# Variants of a minibinder against a helix-turn-helix protein

The target is Helix-turn-helix type 11 domain-containing protein.

Target sequence: MTDLEKRLLRLLKVGKENATPTAELAGLLNIDIRTIRNLVRSLRLKHGVAIIGERGTSAKGLYIPANDTERLEGVRALDNQVNEERKTITALLNADLREFRRVLDGR

Starting binder sequence: NYDARKLAEFLRQLRAAVRSGEIRTDEDLFRFVRRFVARNPGLSPDAQVKLALRSYDILRAFLAAQ

Structure prediction before any mutation:
Amino acid sequence: MTDLEKRLLRLLKVGKENATPTAELAGLLNIDIRTIRNLVRSLRLKHGVAIIGERGTSAKGLYIPANDTERLEGVRALDNQVNEERKTITALLNADLREFRRVLDGR
Amino acid sequence: NYDARKLAEFLRQLRAAVRSGEIRTDEDLFRFVRRFVARNPGLSPDAQVKLALRSYDILRAFLAAQ
Repeated sequence: MTDLEKRLLRLLKVGKENATPTAELAGLLNIDIRTIRNLVRSLRLKHGVAIIGERGTSAKGLYIPANDTERLEGVRALDNQVNEERKTITALLNADLREFRRVLDGR
Repeated sequence: NYDARKLAEFLRQLRAAVRSGEIRTDEDLFRFVRRFVARNPGLSPDAQVKLALRSYDILRAFLAAQ
């Protein structure tokens, strides 16, 4: 585990009500938001740390789930977002490349 | 396919465990799901998510009915 990963993990709080905005975390660590997202991805996938929030949840940032209810709610929110992205991918795959012209003409 | 067969098998076992009282809390549920996943290592990540989320919905529906 890298020093930045450890520093981020120490800043994260337990419970949805204690979520910390990603922009605040980025400022505290003096790094950009993309780097925070990469650290979160690494903590989740390489180190098995449960980190919930921001995308697809009502939480206003990132947090460590306090119990299995918060874990499952966070998993549901992310799964919903993935399903919406799959709809977009399918729509792009099936799109008629000329359709934008028809829409512009009938505006 | 394998995921579909395992999902059907899981749902039968889950409903029985909820009705019998083996599963009463989200902790019981998560333990049940983790055990099933461990015994069925061929399950895709998507199937594992479906197992967890469907079991959550089933438990909530059962508890709401008392």

Every structure and every effect on binding described here comes from computation, not from experiment.

## 1. Ser20→Arg

Binder Ser20 lies in helix 1, with unknown contacts because the starting design has no reliable docking pose. Swap in arginine and predicted binding ends up about the same. The pose stays uncertain, and the start remains the parent sequence, the best design so far.

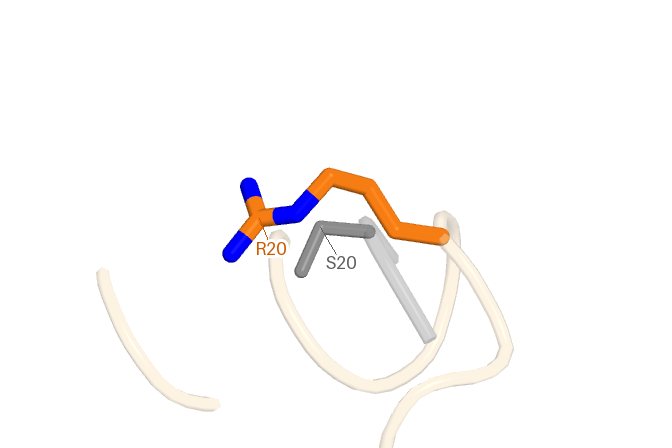
Ser20→Arg, with the old side chain gray and the new orange; target residues, blue in close-ups, are too distant to appear here. Here and below, any dashes link polar atoms that lie close in one sampled model; a bond that most other predictions lack is treated as absent in the text.

## 2. Asp26→Ser

Binder Asp26, in helix 2, has no assignable partners. In the Asp26→Ser variant, the modelled interaction is essentially unchanged. Removing the charge does not settle the pose, and aspartate stays.

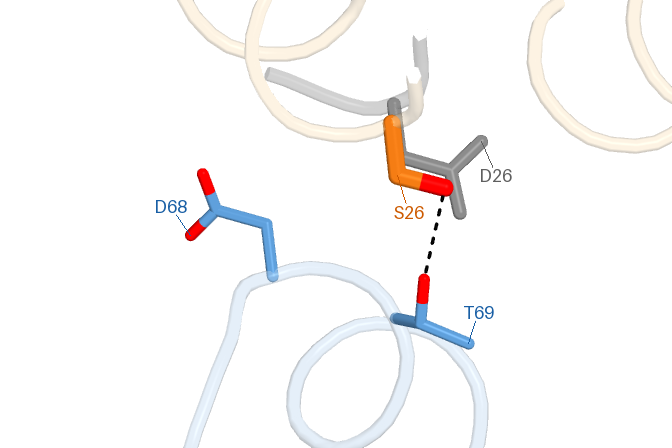
Asp26→Ser, with target Asp68 and Thr69.

## 3. Glu27→Arg

Next along binder helix 2 is Glu27, its contacts also undefined. The binder bearing Glu27→Arg is predicted to perform like the parent sequence, which is kept. With neither docked convincingly, this says little about the preferred charge.

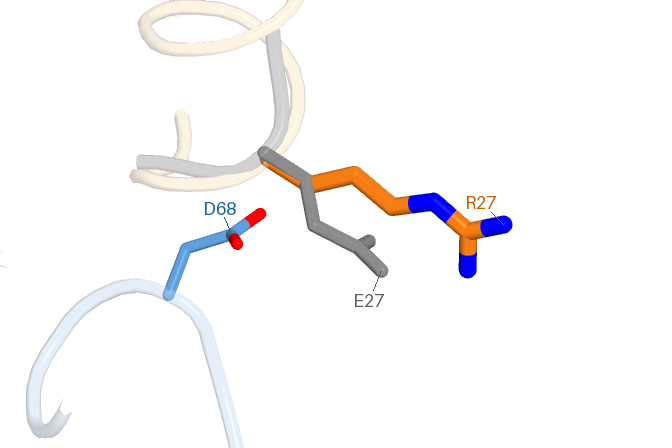
Glu27→Arg, with target Asp68.

## 4. Leu53→Asp

Binder Leu53 sits in helix 3, with no dependable contacts to read. Swapping in aspartate is expected to weaken binding, so leucine stays. Lost hydrophobic surface may be the cost, though the pose is too doubtful to show it.

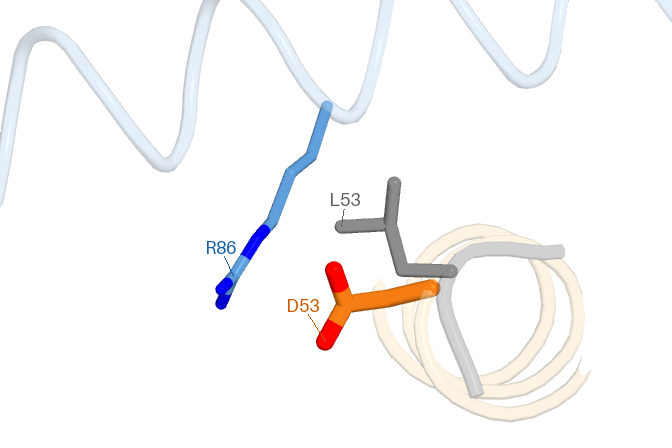
Leu53→Asp, with the old binder superimposed on the new pose and target Arg86 drawn.

## 5. Leu53→Lys

The same leucine now gives way to a positive charge. Swap in lysine and the binder ends up weaker in the prediction, again without a settled pose. Since both charges do worse, the retained leucine's nonpolar character probably matters.

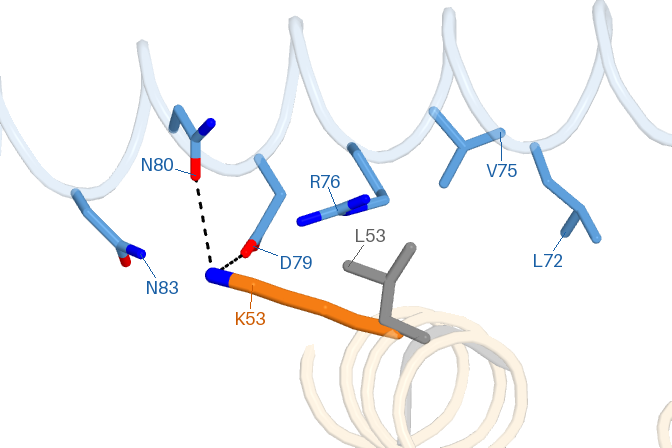
Leu53→Lys, with target Leu72, Val75, Arg76, Asp79, Asn80 and Asn83.

## 6. Asp46→Trp

Binder Asp46 lies early in helix 3, its partners unresolved. In the Asp46→Trp variant, the computed interaction is weakened, and the swap is dropped. The uncertain structure cannot separate added bulk from lost charge.

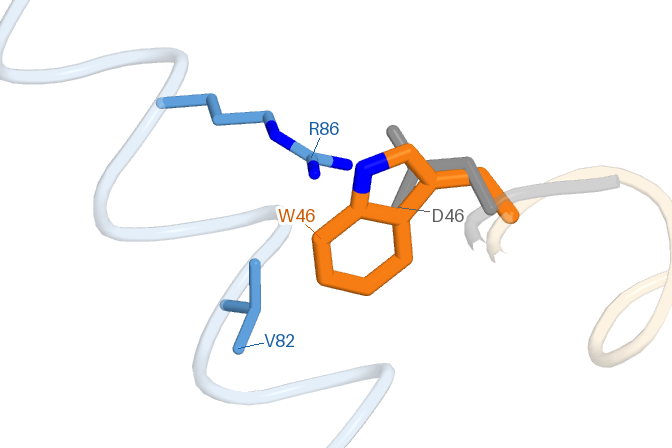
Asp46→Trp, with target Val82 and Arg86.

## 7. Val49→Arg

One turn further on, binder Val49 also lacks defined contacts. The binder bearing Val49→Arg is predicted to underperform the parent sequence. A long, charged side chain may fit poorly, but there is no trustworthy pose to check.

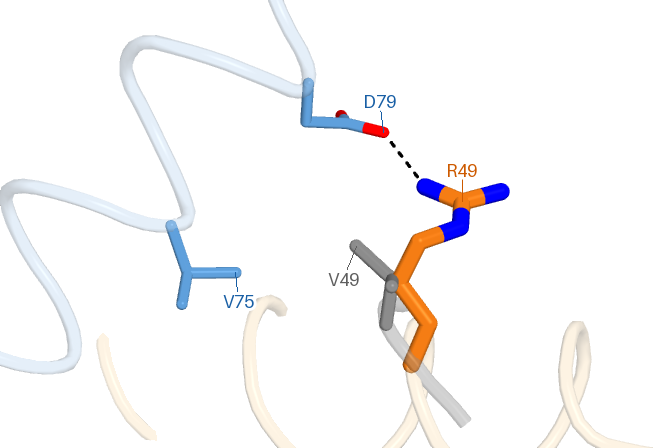
Val49→Arg, with target Val75 and Asp79.

## 8. Val49→Leu

This swap enlarges the same valine while keeping it nonpolar. Swapping in leucine leaves a weaker predicted binder, still not reliably docked. Both replacements are larger, which suggests a size limit, and valine stays.

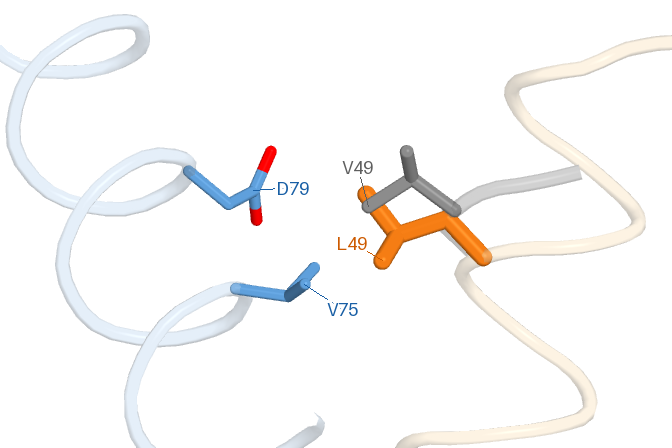
Val49→Leu, with target Val75 and Asp79.

## 9. Tyr56→Gln

Binder Tyr56, in helix 3, has no established partners either. Swap in glutamine and the binder ends up far stronger in the prediction, making this the new parent sequence.

The complex now has a well-defined pose, in which Gln56 rests against target Leu72 and hydrogen-bonds to target Arg76. The slimmer, flexible side chain probably fits where the ring could not, offering methylenes to the leucine and a polar tip to the arginine.

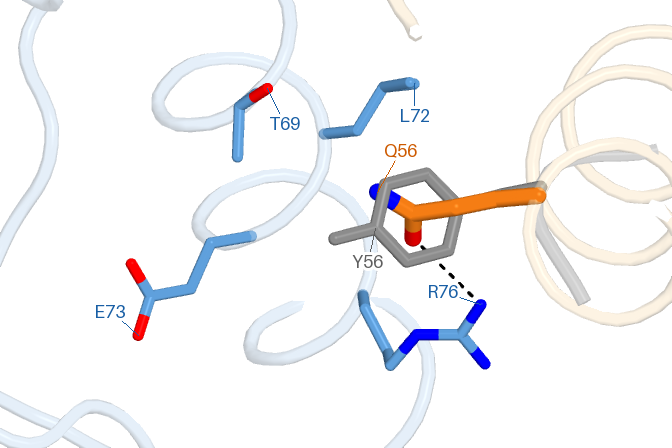
Tyr56→Gln, with target Thr69, Leu72, Glu73 and Arg76.

## 10. Phe30→Met

Binder Phe30, in helix 2, lies against target Asp68 and Arg71. In the Phe30→Met variant, the modelled interaction is strengthened, and the swap is carried forward. Met30 touches target Asp68 and Leu72, so its flexible chain seems to reach hydrophobic surface that the rigid ring misses.

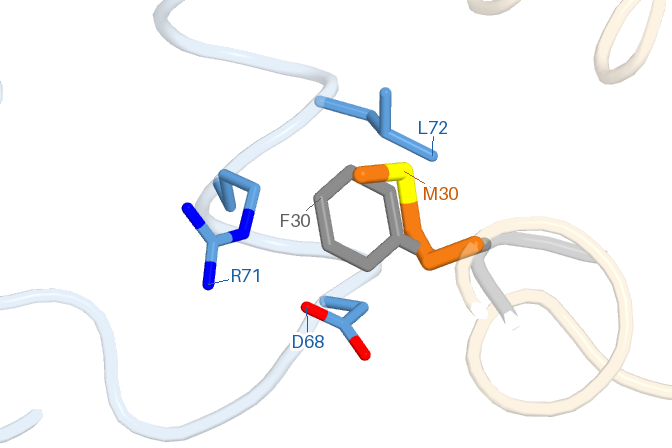
Phe30→Met, with target Asp68, Arg71 and Leu72.

## 11. Ser20→Arg

In the docked parent sequence, Ser20 of helix 1 makes no consistent contact with the target. The binder bearing Ser20→Arg is predicted to perform much as before, so serine stays. Arginine finds no partner either, as expected outside the interface.

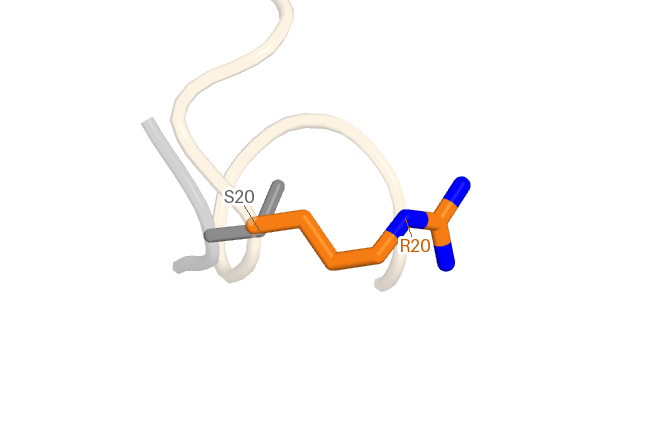
Ser20→Arg, with no target residue near enough to draw.

## 12. Leu53→Gln

Binder Leu53 now sits against target Arg76 and Asp79, its backbone hydrogen-bonded to Arg76. Swapping in glutamine leaves a far weaker predicted binder, and the swap is dropped.

Gln53 keeps those contacts and even adds a hydrogen bond to Asp79, while binder Arg60 no longer sits near the like charge of Arg76. These apparent gains do not explain the loss. Stripping water from an amide may cost more than the new bond repays, consistent with aspartate and lysine here.

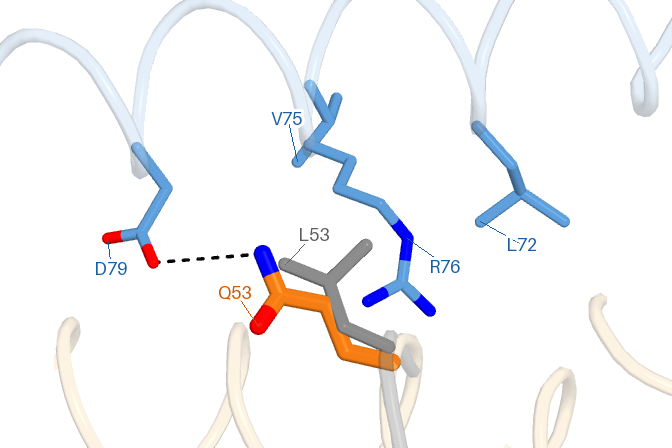
Leu53→Gln, with target Leu72, Val75, Arg76 and Asp79.

## 13. Asp26→Ala

From helix 2, binder Asp26 touches target Asp68, Thr69 and Leu72 and hydrogen-bonds to Thr69. Swap in alanine and predicted binding ends up weaker, so aspartate stays. The methyl group still meets Asp68 and Thr69, but the hydrogen bond and the Leu72 contact are gone, which likely accounts for the drop.

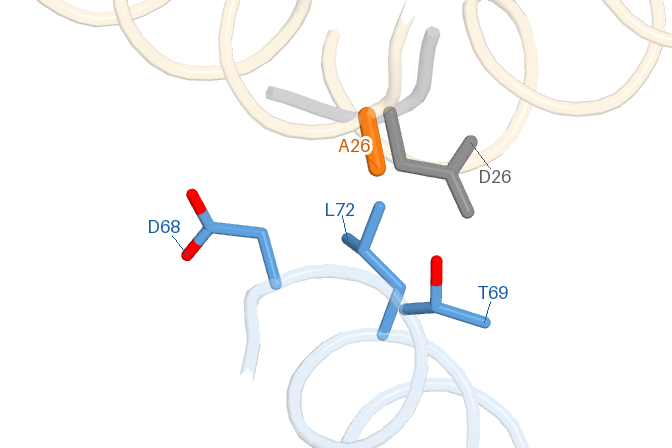
Asp26→Ala, with target Asp68, Thr69 and Leu72.

## 14. Asp26→Tyr

Here an aromatic ring replaces the binder aspartate bonded to target Thr69. In the Asp26→Tyr variant, the computed interaction is greatly weakened, and the parent sequence stands.

Tyr26 only grazes target Asp68, Thr69 and Leu72. Neighbouring binder Glu27 also loses its contacts with Asp68, including a hydrogen bond to that residue's backbone. The ring probably pushes this end of helix 2 away.

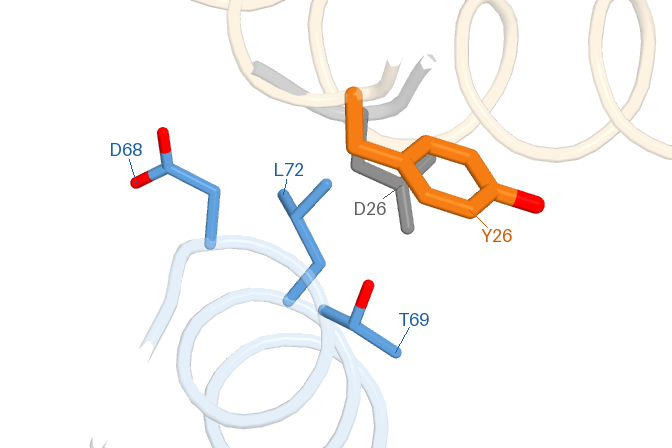
Asp26→Tyr, with target Asp68, Thr69 and Leu72.

## 15. Phe10→Gly

Binder Phe10, in helix 1, has no persistent contact with the target. The binder bearing Phe10→Gly is predicted to outperform the parent sequence, and takes its place.

Gly10 does not engage the target either, but binder Leu53 gains contact with target Val75. Removing the ring may let the helices settle differently. That is a tentative reading, since glycine usually destabilizes a helix.

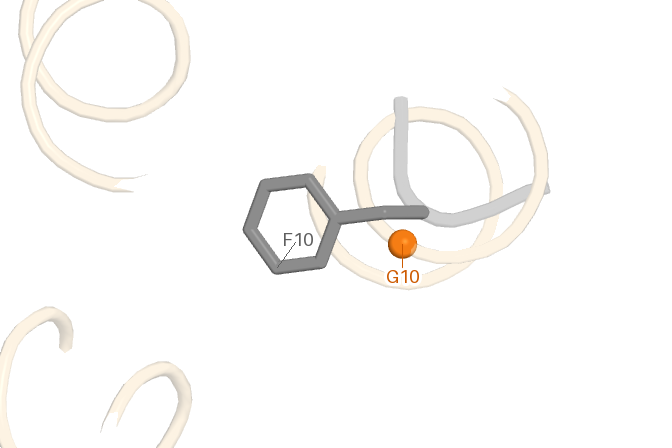
Phe10→Gly, with no target residue near enough to draw.

## 16. Asp26→Leu

Binder Asp26 still touches target Asp68, Thr69 and Leu72 and bonds to Thr69. Swapping in leucine is expected to leave a much weaker binder, so aspartate is kept.

Leu26 touches all three but makes no hydrogen bond. Binder Glu27 again loses its hold on target Asp68, and binder Met30 loses a contact it has in the parent sequence with target Arg71. The site appears to favor a small polar residue, compatible with serine's neutral result in the undocked design.

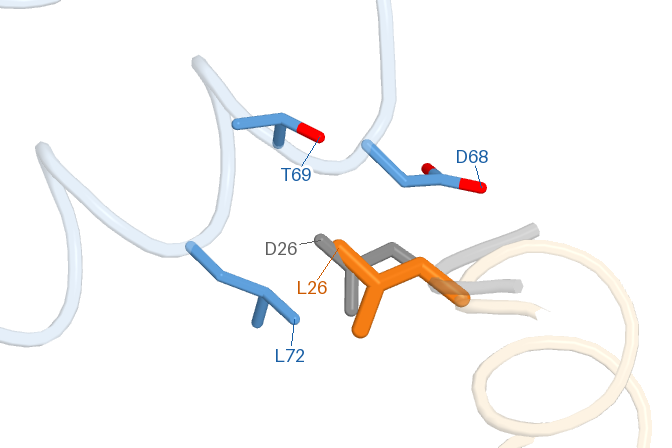
Asp26→Leu, with target Asp68, Thr69 and Leu72.

## 17. Leu53→Phe

Binder Leu53 nestles against target Val75, Arg76 and Asp79. Swap in phenylalanine and the binder ends up far weaker in the prediction, so leucine stays.

Phe53 keeps those partners and the backbone hydrogen bond to Arg76, but binder Val49 comes away from Asp79. Hydrophobicity alone seems insufficient: the larger, flat ring may stop helix 3 from seating closely.

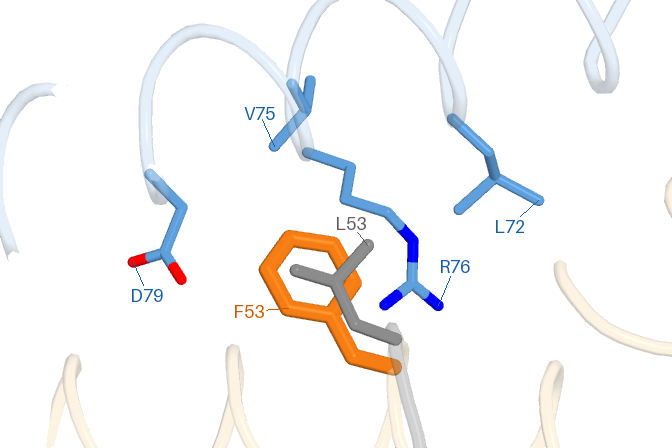
Leu53→Phe, with target Leu72, Val75, Arg76 and Asp79.

## 18. Arg34→Asn

Binder Arg34, in helix 2, forms a salt bridge with target Asp68 but also lies near target Arg71. In the Arg34→Asn variant, the modelled interaction is roughly preserved, and the parent sequence stands. Asn34 has no stable target contact, so the lost attraction and the relieved repulsion may cancel.

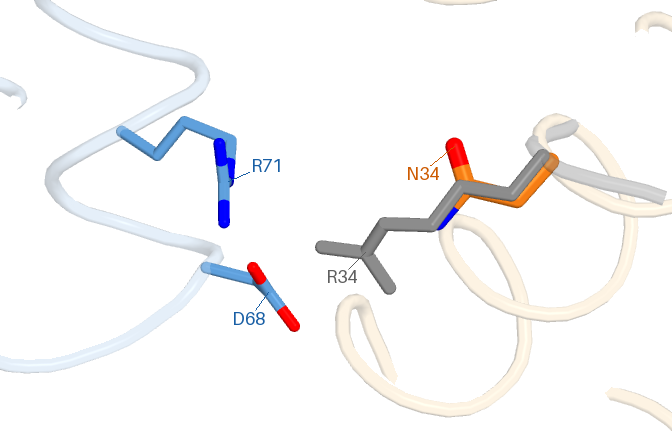
Arg34→Asn, with target Asp68 and Arg71.

## 19. Ala65→Arg

Binder Ala65, at the end of helix 3, has no regular partner on the target. The binder bearing Ala65→Arg is predicted to perform like the parent sequence, and alanine is kept. Arginine gains no contact, presumably because the target is out of reach.

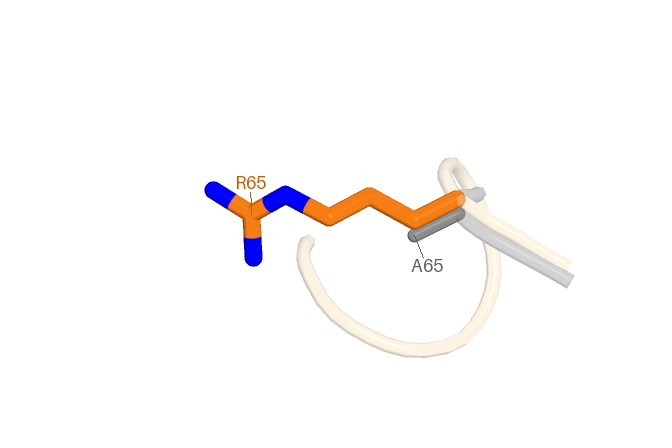
Ala65→Arg, with no target residue near enough to draw.

## The best design and what the target wants

The best design carries Phe10→Gly/Phe30→Met/Tyr56→Gln. It is predicted to bind far better than the start, through a confidently modelled interface.

Final binder sequence: NYDARKLAEGLRQLRAAVRSGEIRTDEDLMRFVRRFVARNPGLSPDAQVKLALRSQDILRAFLAAQ

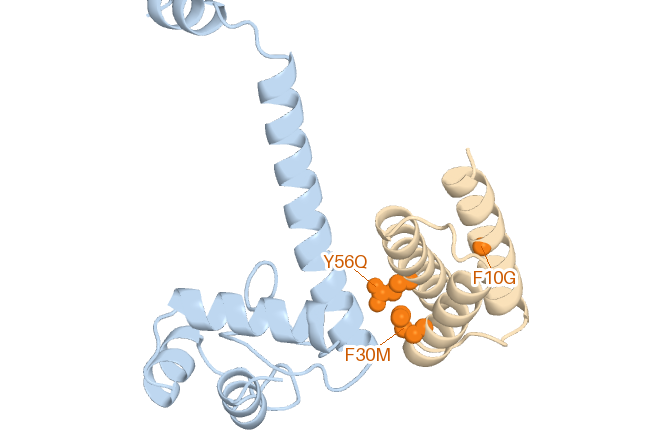
The final complex, with the target pale blue, the binder pale orange and side chains that differ from the start as orange spheres.

The predictions favor a binder that lays helices 2 and 3 against the target's helical stretch from Asp68 to Asp79. On binder helix 2, they favor a small hydrogen-bonding Asp26 for target Thr69 and a flexible, nonpolar Met30 across target Asp68, Arg71 and Leu72. Binder Glu27 bonds to the backbone of Asp68, while the salt bridge from binder Arg34 appears dispensable.

On binder helix 3, they favor a compact Val49 against target Asp79, an aliphatic Leu53 over target Val75, Arg76 and Asp79, and Gln56 spanning target Leu72 and Arg76. Binder Asp57 adds a salt bridge to Arg76, though no swap tests it. Away from the interface, glycine is preferred to phenylalanine at binder position 10, and positions 20 and 65 tolerate arginine.

The predictions argue against bulky or nonpolar side chains at binder position 26, tryptophan at 46, larger residues at 49, charged, polar or aromatic ones at 53, and the original aromatic rings at 30 and 56.